# Single replacements in a nanobody against a RovC-like protein

The target is the T6SS transcription factor RovC-like DNA binding domain-containing protein from Alphaproteobacteria.

Target sequence: MGQAIQAFLDKPPPGDTLTSYDREHMKLYMRLLDAERDGADWREAVRVLFGLDPDRDPVQCRSIHDAHLARAHWMTEQGYRDLVRESQRKG

Starting nanobody (VHH), numbered sequentially along the chain: EVQLVESGGGTVQPGGSLRLSCEVSGTSFTILLVGWDRQAPGKQRELVATITFGGGTNYADSVKGRFAISRDKDKNTVYLEMNNLKPEDTAVYYCDVVYTYDDSNDLHVSWGQGTQVTVSS

Predicted complex (target, then binder):
């Protein structure tokens, strides 16, 4: 069973708090971070993770990749705290 | 349901080492992110370290170079190796796990009750 490419925005909604977009795209964020750690080329990451063709529109593809990667870093540095805190109130 | 068992806390002298463990159990789940945070008396809870499913790590500046987070994929266990401990590291340490079930994008979080680390000088 393969993973479906989830719909995405050109960039995650901005802000210093966790959004519903962030929750829905957590898998994407974590895979972007793993790809970066593994030294993967951004073109391959965008092809595999977003299903885009970076040869067709490299500027937009790079922009989409970089915006999501930046948000992924924010998630592990700051957004993670909001995610945990919210779940503790529900539990 | 995913459950966590934290262990490894205790009392140590300055410069000592401890290894915290967070054992995650359950069925049909995938861990996306694990974090350790801590809270000292009278202080706010602060993030210490995170590790992704693929092994990517992030650390708070205050522990960088002294603490190491790692994961044992075979046992679904996450460790925090704490070296060169200082009195200011004294706190209750919490493990939090963000995960999904197979074929779902729904996020779930489980957390521990905390484990006390005391560095006495």
């Amino acid at each position: 069973m393969g993973q479906a490419i989830q719909a995405f925005l050109d960039k995650p909604p901005p802000g210093d708090t966790l959004t519903s977009y962030d929750r829905e795209h957590m898998k994407l964020y974590m895979r972007l971070l793993d790809a970066e750690r593994d030294g993967a080329d951004w073109r391959e990451a965008v092809r595999v993770l977003f299903g885009l063709d970076p040869d067709r529109d490299p500027v937009q593809c790079r922009s989409i990749h970089d915006a999501h990667l930046a948000r992924a870093h924010w998630m592990t540095e700051q957004g993670y705290r909001d995610l945990v805190r919210e779940s503790q109130r529900k539990g | 349901e995913v459950q966590l068992v934290e262990s490894g806390g205790g009392t140590v002298q300055p410069g000592g080492s401890l290894r915290l463990s967070c054992e995650v159990s359950g069925t049909s789940f995938t861990i996306l992110l694990v974090g350790w945070d801590r809270q000292a008396p009278g202080k706010q809870r602060e993030l210490v370290a995170t590790i992704t499913f693929g092994g990517g790590t992030n650390y708070a500046d205050s522990v960088k170079g002294r603490f190491a987070i790692s994961r044992d994929k075979d046992k679904n266990t996450v460790y925090l190796e704490m070296n060169n401990l200082k009195p200011e590291d004294t706190a209750v340490y919490y493990c939090d796990v963000v995960y999904t079930y197979d074929d779902s994008n729904d996020l779930h979080v489980s957390w521990g009750q905390g484990t006390q680390v005391t560095v006495s000088s």

Every structure and outcome here reflects a computed view of the interface, and none is a laboratory measurement.

## Trial 1: V109I

Compared with the starting design, the binder carrying V109I shows essentially no change in predicted affinity. In CDR3, valine rests against target L83 and S87, and isoleucine does the same. The extra carbon seems to fit without adding much, and the starting design remains the current lead.

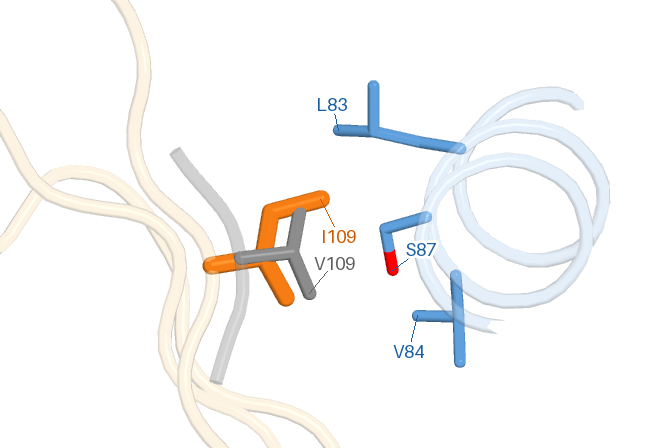
V109I beside target L83, V84 and S87, with the old side chain in gray, the new one in orange and target residues in blue. The close-ups each come from a single predicted structure, whose polar contacts are dashed; the description keeps to bonds found in a majority of the models.

## Trial 2: L107D

With L107D, the modelled complex appears less stable than the current lead. This CDR3 leucine lies against target R23, M26 and L83, whereas the aspartate variant cannot be placed reliably, so its contacts are unknown. A short, charged side chain probably suits this largely nonpolar contact poorly, even with an arginine nearby. Leucine stays.

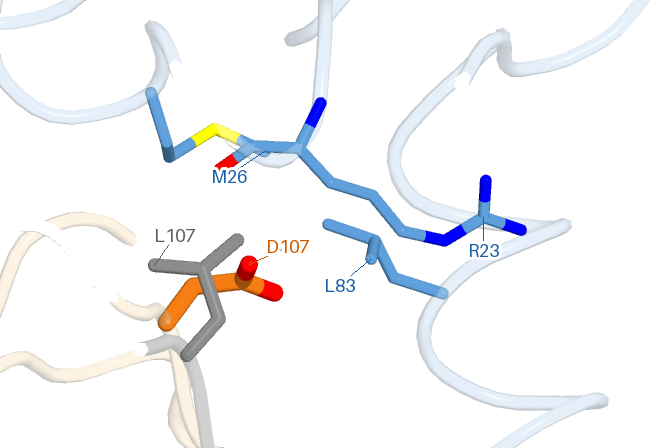
L107D with target R23, M26 and L83.

## Trial 3: N105D

The N105D replacement is predicted to be about neutral for affinity. The CDR3 asparagine only grazes target Q6, R23, E24 and K27, while aspartate forms a salt bridge with that lysine. The attraction may do no more than repay the cost of drawing the charges out of water. The replacement is not kept.

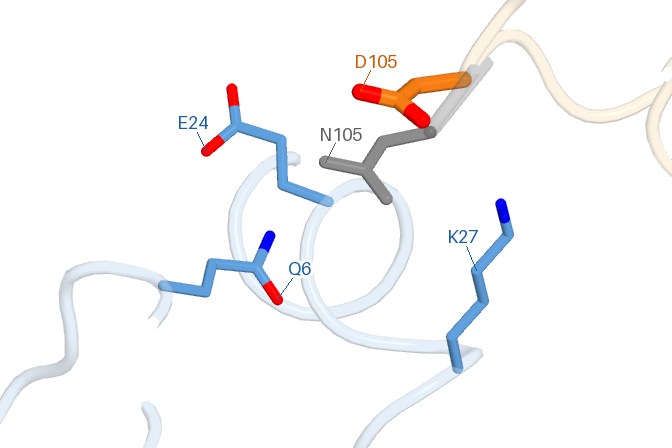
N105D with target Q6, E24 and K27.

## Trial 4: V97T

Relative to the current lead, the binder carrying V97T shows a gain in predicted affinity. Valine at this CDR3 position has no lasting contact with the target, but with threonine a backbone hydrogen bond to target Y80 appears. The similarly shaped, more polar side chain may therefore act indirectly, by settling the main chain. V97T is carried forward.

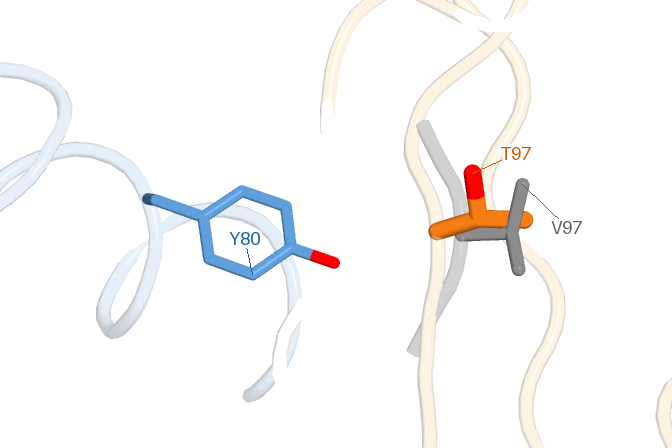
V97T with target Y80.

## Trial 5: I31S

Carrying I31S, the computed complex appears more stable than the current lead. Neither residue at this CDR1 position engages the target consistently, but nearby binder L33 now reaches target T76. A smaller, polar side chain may let the loop sit more favorably. I31S joins V97T in the current lead.

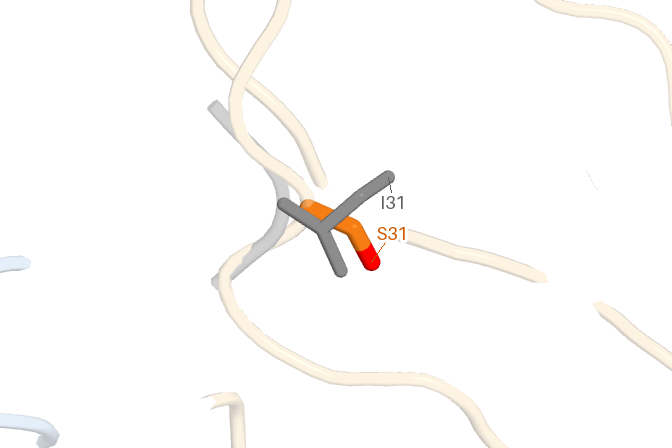
I31S, with no target residue close enough to be drawn.

## Trial 6: T97S

The T97S replacement reduces predicted affinity. Serine preserves the backbone hydrogen bond to target Y80, so that bond alone cannot explain threonine's advantage. Although some contacts form elsewhere, binder L33 loses target T76 and binder L47 loses target R81. Taken with the valine result, this suggests that the position benefits from having both a branch and a hydroxyl. Threonine stays.

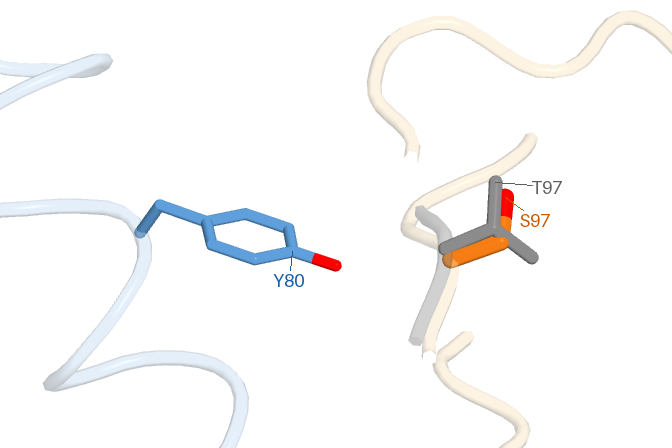
T97S with target Y80.

## Trial 7: L33I

Against the current lead, the binder carrying L33I shows about the same predicted affinity. This CDR1 leucine touches target M30, T76 and Y80, and isoleucine keeps all but T76. Binder T52 loses its hydrogen bond to target D34, while binder G35 gains a backbone hydrogen bond to target Y80. The changes may roughly cancel, and leucine is retained.

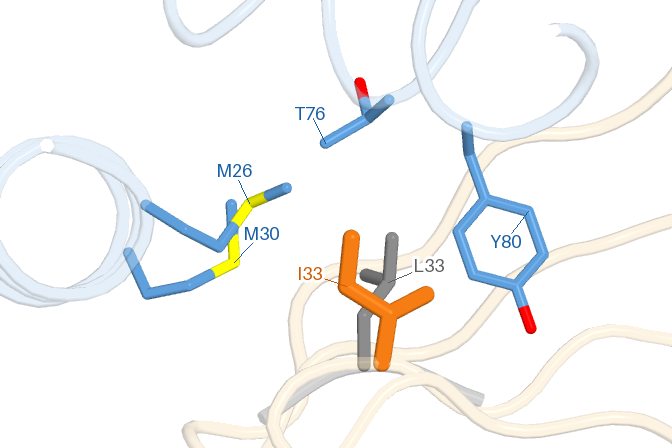
Binder L33I with target M26, M30, T76 and Y80.

## Trial 8: T52V

With T52V, the modelled complex appears far less stable than the current lead. In CDR2, threonine sits against target L33 and hydrogen-bonds to target D34. Valine has no hydroxyl and instead meets target Y80 in a shifted pose, while binder D96 loses a hydrogen bond to that tyrosine. Since L33I gives up the bond to target D34 at no evident cost, the wider rearrangement probably contributes here. T52V is discarded.

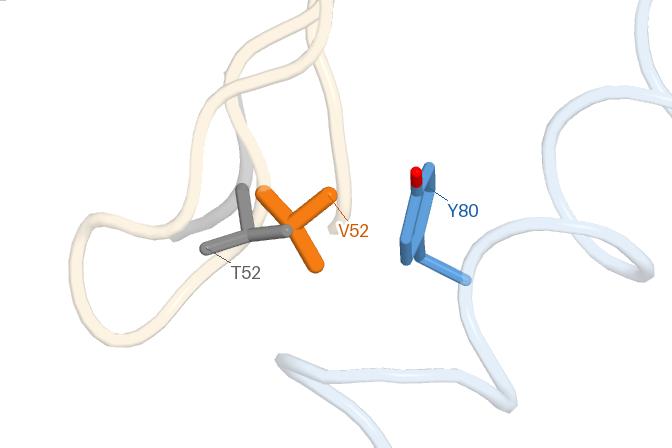
T52V with target Y80, the old binder laid onto the new pose.

## Trial 9: S104G

The S104G replacement leaves predicted affinity about where it is. Serine in CDR3 makes a backbone hydrogen bond to target K27, whereas glycine only brushes that residue. The bond seems to contribute little overall, and the current lead is unchanged.

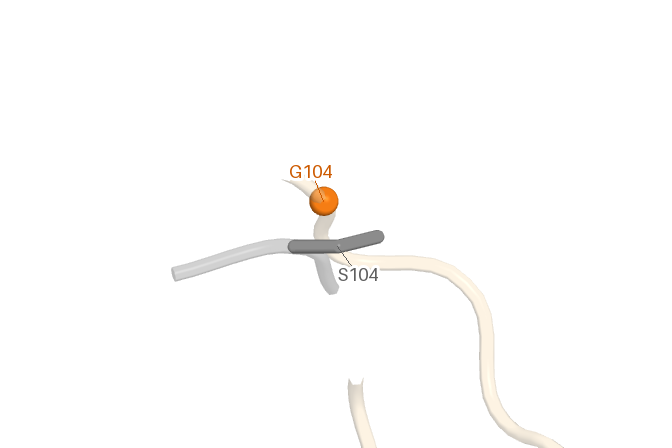
S104G, with no target residue near enough to be shown.

## Trial 10: F29V

Compared with the current lead, the binder carrying F29V shows a large loss of predicted affinity. Neither side chain at this CDR1 position stays in contact with the target. Yet binder L32 loses target K27, binder L33 loses target T76, and binder T52 no longer hydrogen-bonds to target D34, with new contacts elsewhere failing to compensate. The aromatic ring plausibly supports the binding loops from within, filling space that valine cannot. Phenylalanine stays.

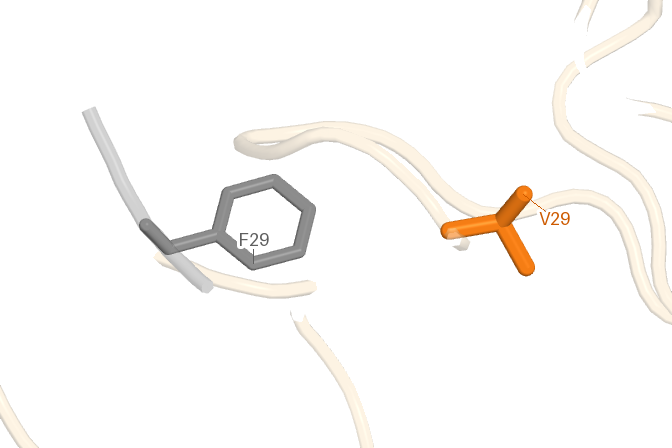
F29V, the old binder laid onto the new pose, with no target residue close enough to be drawn.

## Trial 11: V109Y

Carrying V109Y, the computed complex appears less stable than the current lead. Valine in the lead contacts target L83, V84 and S87, and tyrosine lets go of V84. Binder D96 also loses its packing against target Y80, and binder R45 its backbone hydrogen bond to target R85. As isoleucine is tolerated in the starting design, the site seems to accept a little extra bulk more readily than an aromatic ring. Valine is retained.

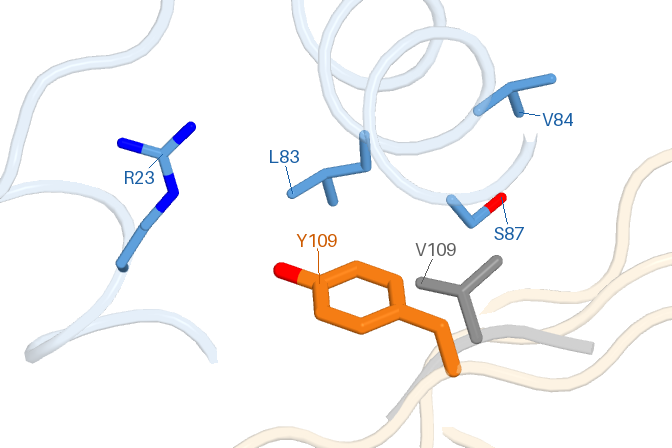
V109Y with target R23, L83, V84 and S87.

## Trial 12: L32I

The L32I replacement sharply reduces predicted affinity. Leucine in CDR1 lies against target M26 and K27, while isoleucine keeps M26 and trades K27 for M30. The backbone hydrogen bond between binder T97 and target Y80 also disappears. These side chains match in size and are both hydrophobic, so the position of the branch is the likely cause. L32I is dropped.

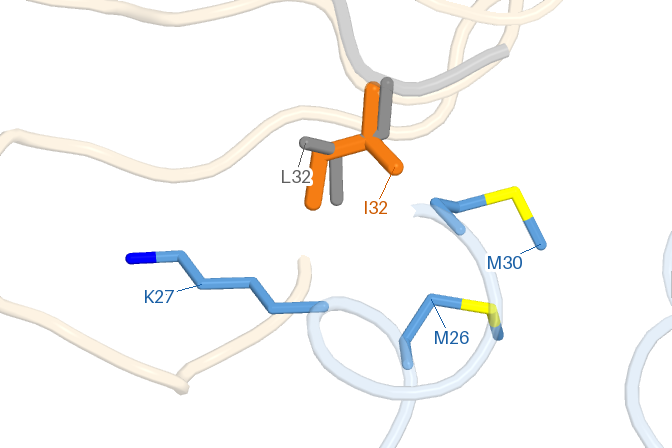
L32I with target M26, K27 and M30.

## Trial 13: L32N

Relative to the current lead, the binder carrying L32N shows a loss of predicted affinity. Asparagine gives up leucine's contacts with target M26 and K27 and only skims target M30. It branches at the same point as leucine, but its polar amide is probably a poor partner for methionine and the hydrocarbon stem of lysine. The lead keeps leucine.

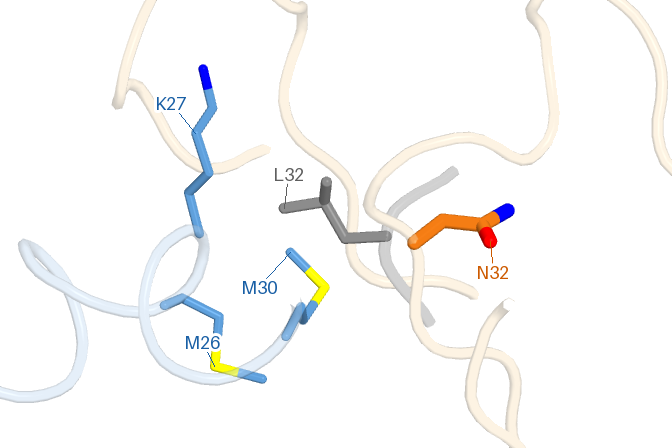
L32N with target M26, K27 and M30.

## Trial 14: L32P

With L32P, the modelled complex appears much less stable than the current lead. Proline touches target M30 in place of M26 and K27, and its ring may also constrain the loop. Isoleucine, asparagine and proline all lose target K27, which suggests that spanning target M26 and K27 is leucine's particular contribution. L32P is not kept.

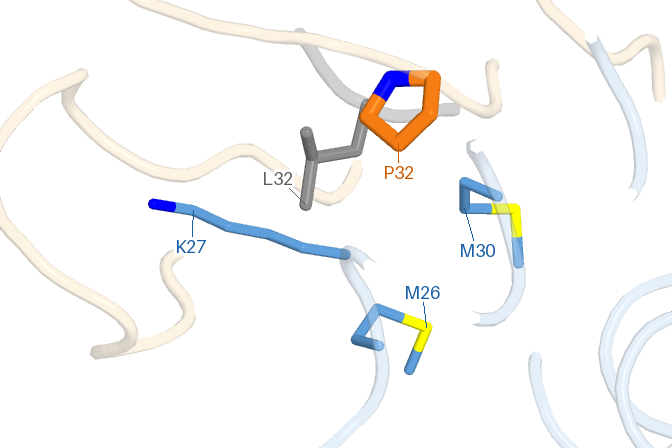
L32P with target M26, K27 and M30.

## Trial 15: G56L

The G56L replacement is roughly neutral for predicted affinity. Glycine in CDR2 makes only glancing contact with target D34 and R37, whereas leucine reaches target L33. Binder N58 gains a hydrogen bond to target T76, but binder T52 loses its own to target D34. The new hydrophobic contact may be offset by the adjustments needed to fit it. The current lead stands.

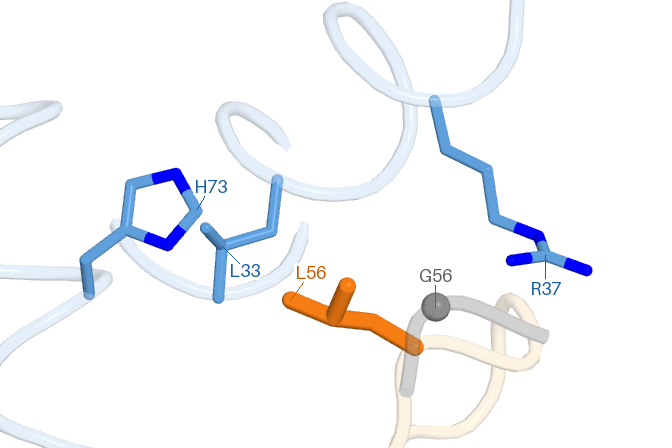
G56L with target L33, R37 and H73.

## Trial 16: D103E

Against the current lead, the binder carrying D103E shows no appreciable change in predicted affinity. Both acidic side chains at this CDR3 position are at the very edge of contact with target K27. The added length appears to bring no useful pairing, so aspartate stays.

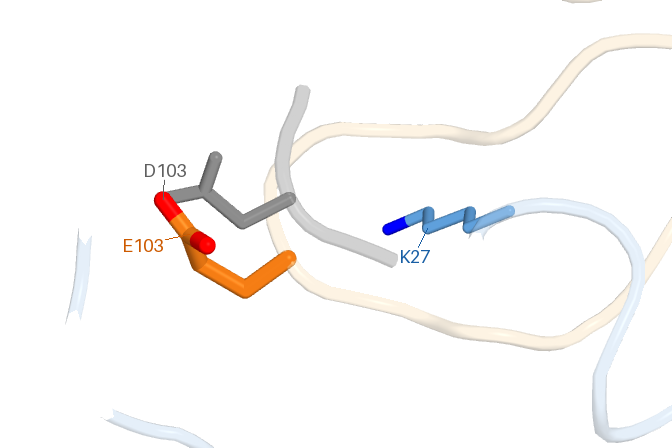
D103E with target K27.

## Trial 17: G55V

Carrying G55V, the computed complex appears less stable than the current lead. This CDR2 glycine makes a backbone hydrogen bond to target R37, while valine has only faint contact with target D34 and R37. The backbone bond between binder R45 and target R85 is lost as well. Glycine probably permits a turn that a branched residue adopts less easily, and it is retained.

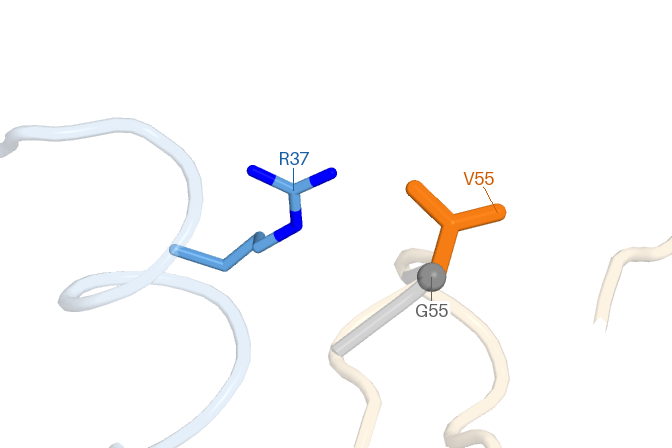
G55V with target R37.

## Trial 18: D96L

The D96L replacement greatly reduces predicted affinity. Aspartate in CDR3 hydrogen-bonds to target Y80 through both backbone and side chain, and nestles against target Y80 and V84. Leucine keeps only marginal contact with V84, and the binder's CDR1 contacts also shift. Despite the hydrophobic neighbors, this site appears to need a compact polar partner for the tyrosine. D96L is discarded.

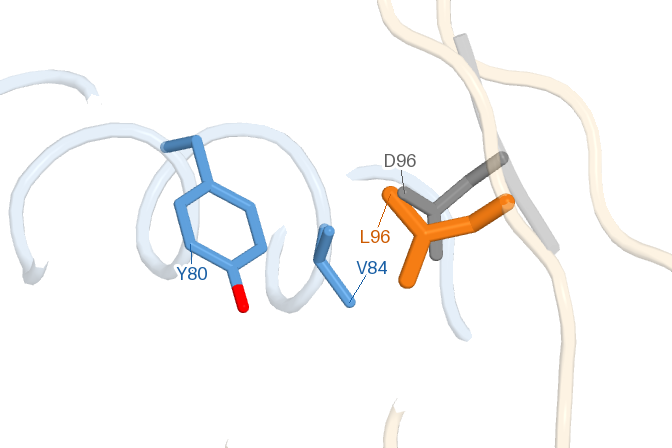
D96L with target Y80 and V84.

## Trial 19: G56A

Compared with the current lead, the binder carrying G56A shows a large gain in predicted affinity. Where glycine hardly reaches target D34 and R37, alanine fits against target L33 and R37, with no contacts lost elsewhere. A methyl group seems enough to fill the space without the rearrangement that accompanies leucine. G56A is carried forward.

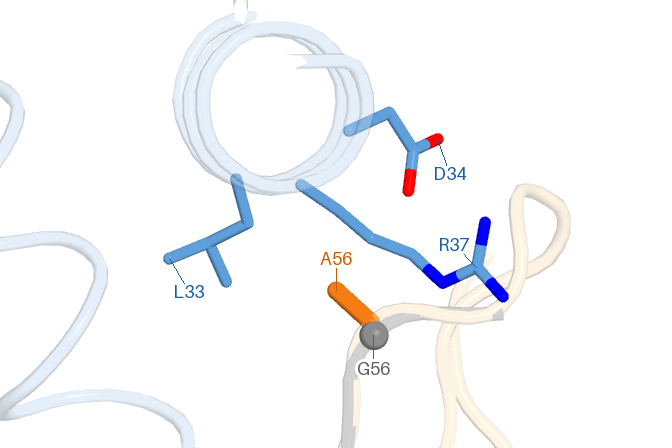
G56A with target L33, D34 and R37.

## The resulting design

The best design overall combines I31S, G56A and V97T. It is predicted to bind far better than the starting nanobody, and its interface is modelled with confidence.

Final sequence: EVQLVESGGGTVQPGGSLRLSCEVSGTSFTSLLVGWDRQAPGKQRELVATITFGGATNYADSVKGRFAISRDKDKNTVYLEMNNLKPEDTAVYYCDTVYTYDDSNDLHVSWGQGTQVTVSS

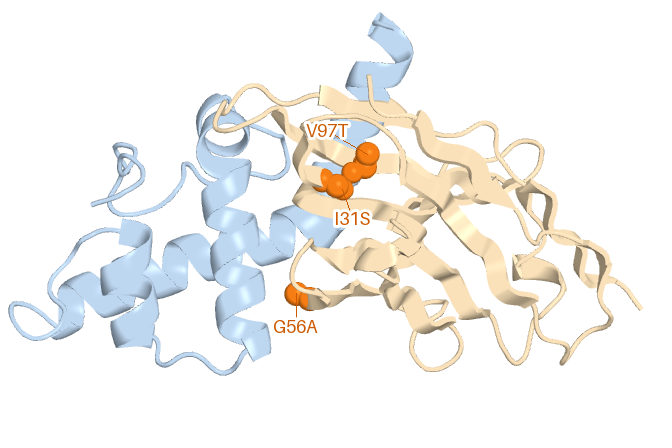
The whole final complex, with the target in pale blue, the binder in pale orange and the side chains of I31S, G56A and V97T as orange spheres.

## What this target wants from a binder

The predictions favor hydrogen bonds to target Y80 set among nonpolar contacts. Binder D96 and T97 supply the bonds, while binder L33, L47, T50 and V98 surround the tyrosine. Aspartate is strongly preferred to leucine at binder position 96, and threonine does better than valine or serine at 97.

Along the target's helices, they favor aliphatic side chains of the appropriate shape: leucine at binder position 32 against target M26 and K27, leucine at 107 against target R23 and M26, and valine or isoleucine at 109 against target L83 and S87. Isoleucine is tolerated at binder position 33 but is best avoided at 32, as are asparagine and proline. Aspartate at 107 and tyrosine at 109 are also disfavored.

Facing target L33, D34 and R37, the predictions favor small CDR2 residues: threonine at 52, glycine at 55 and alanine at 56. Valine at 52 or 55 lowers expected affinity, and leucine at 56 offers no gain over glycine.

Away from direct contact, they favor phenylalanine at binder position 29 and serine at 31, probably for the shape these give CDR1. The replacements tried at binder positions 103 to 105 make little predicted difference, even when one adds a salt bridge.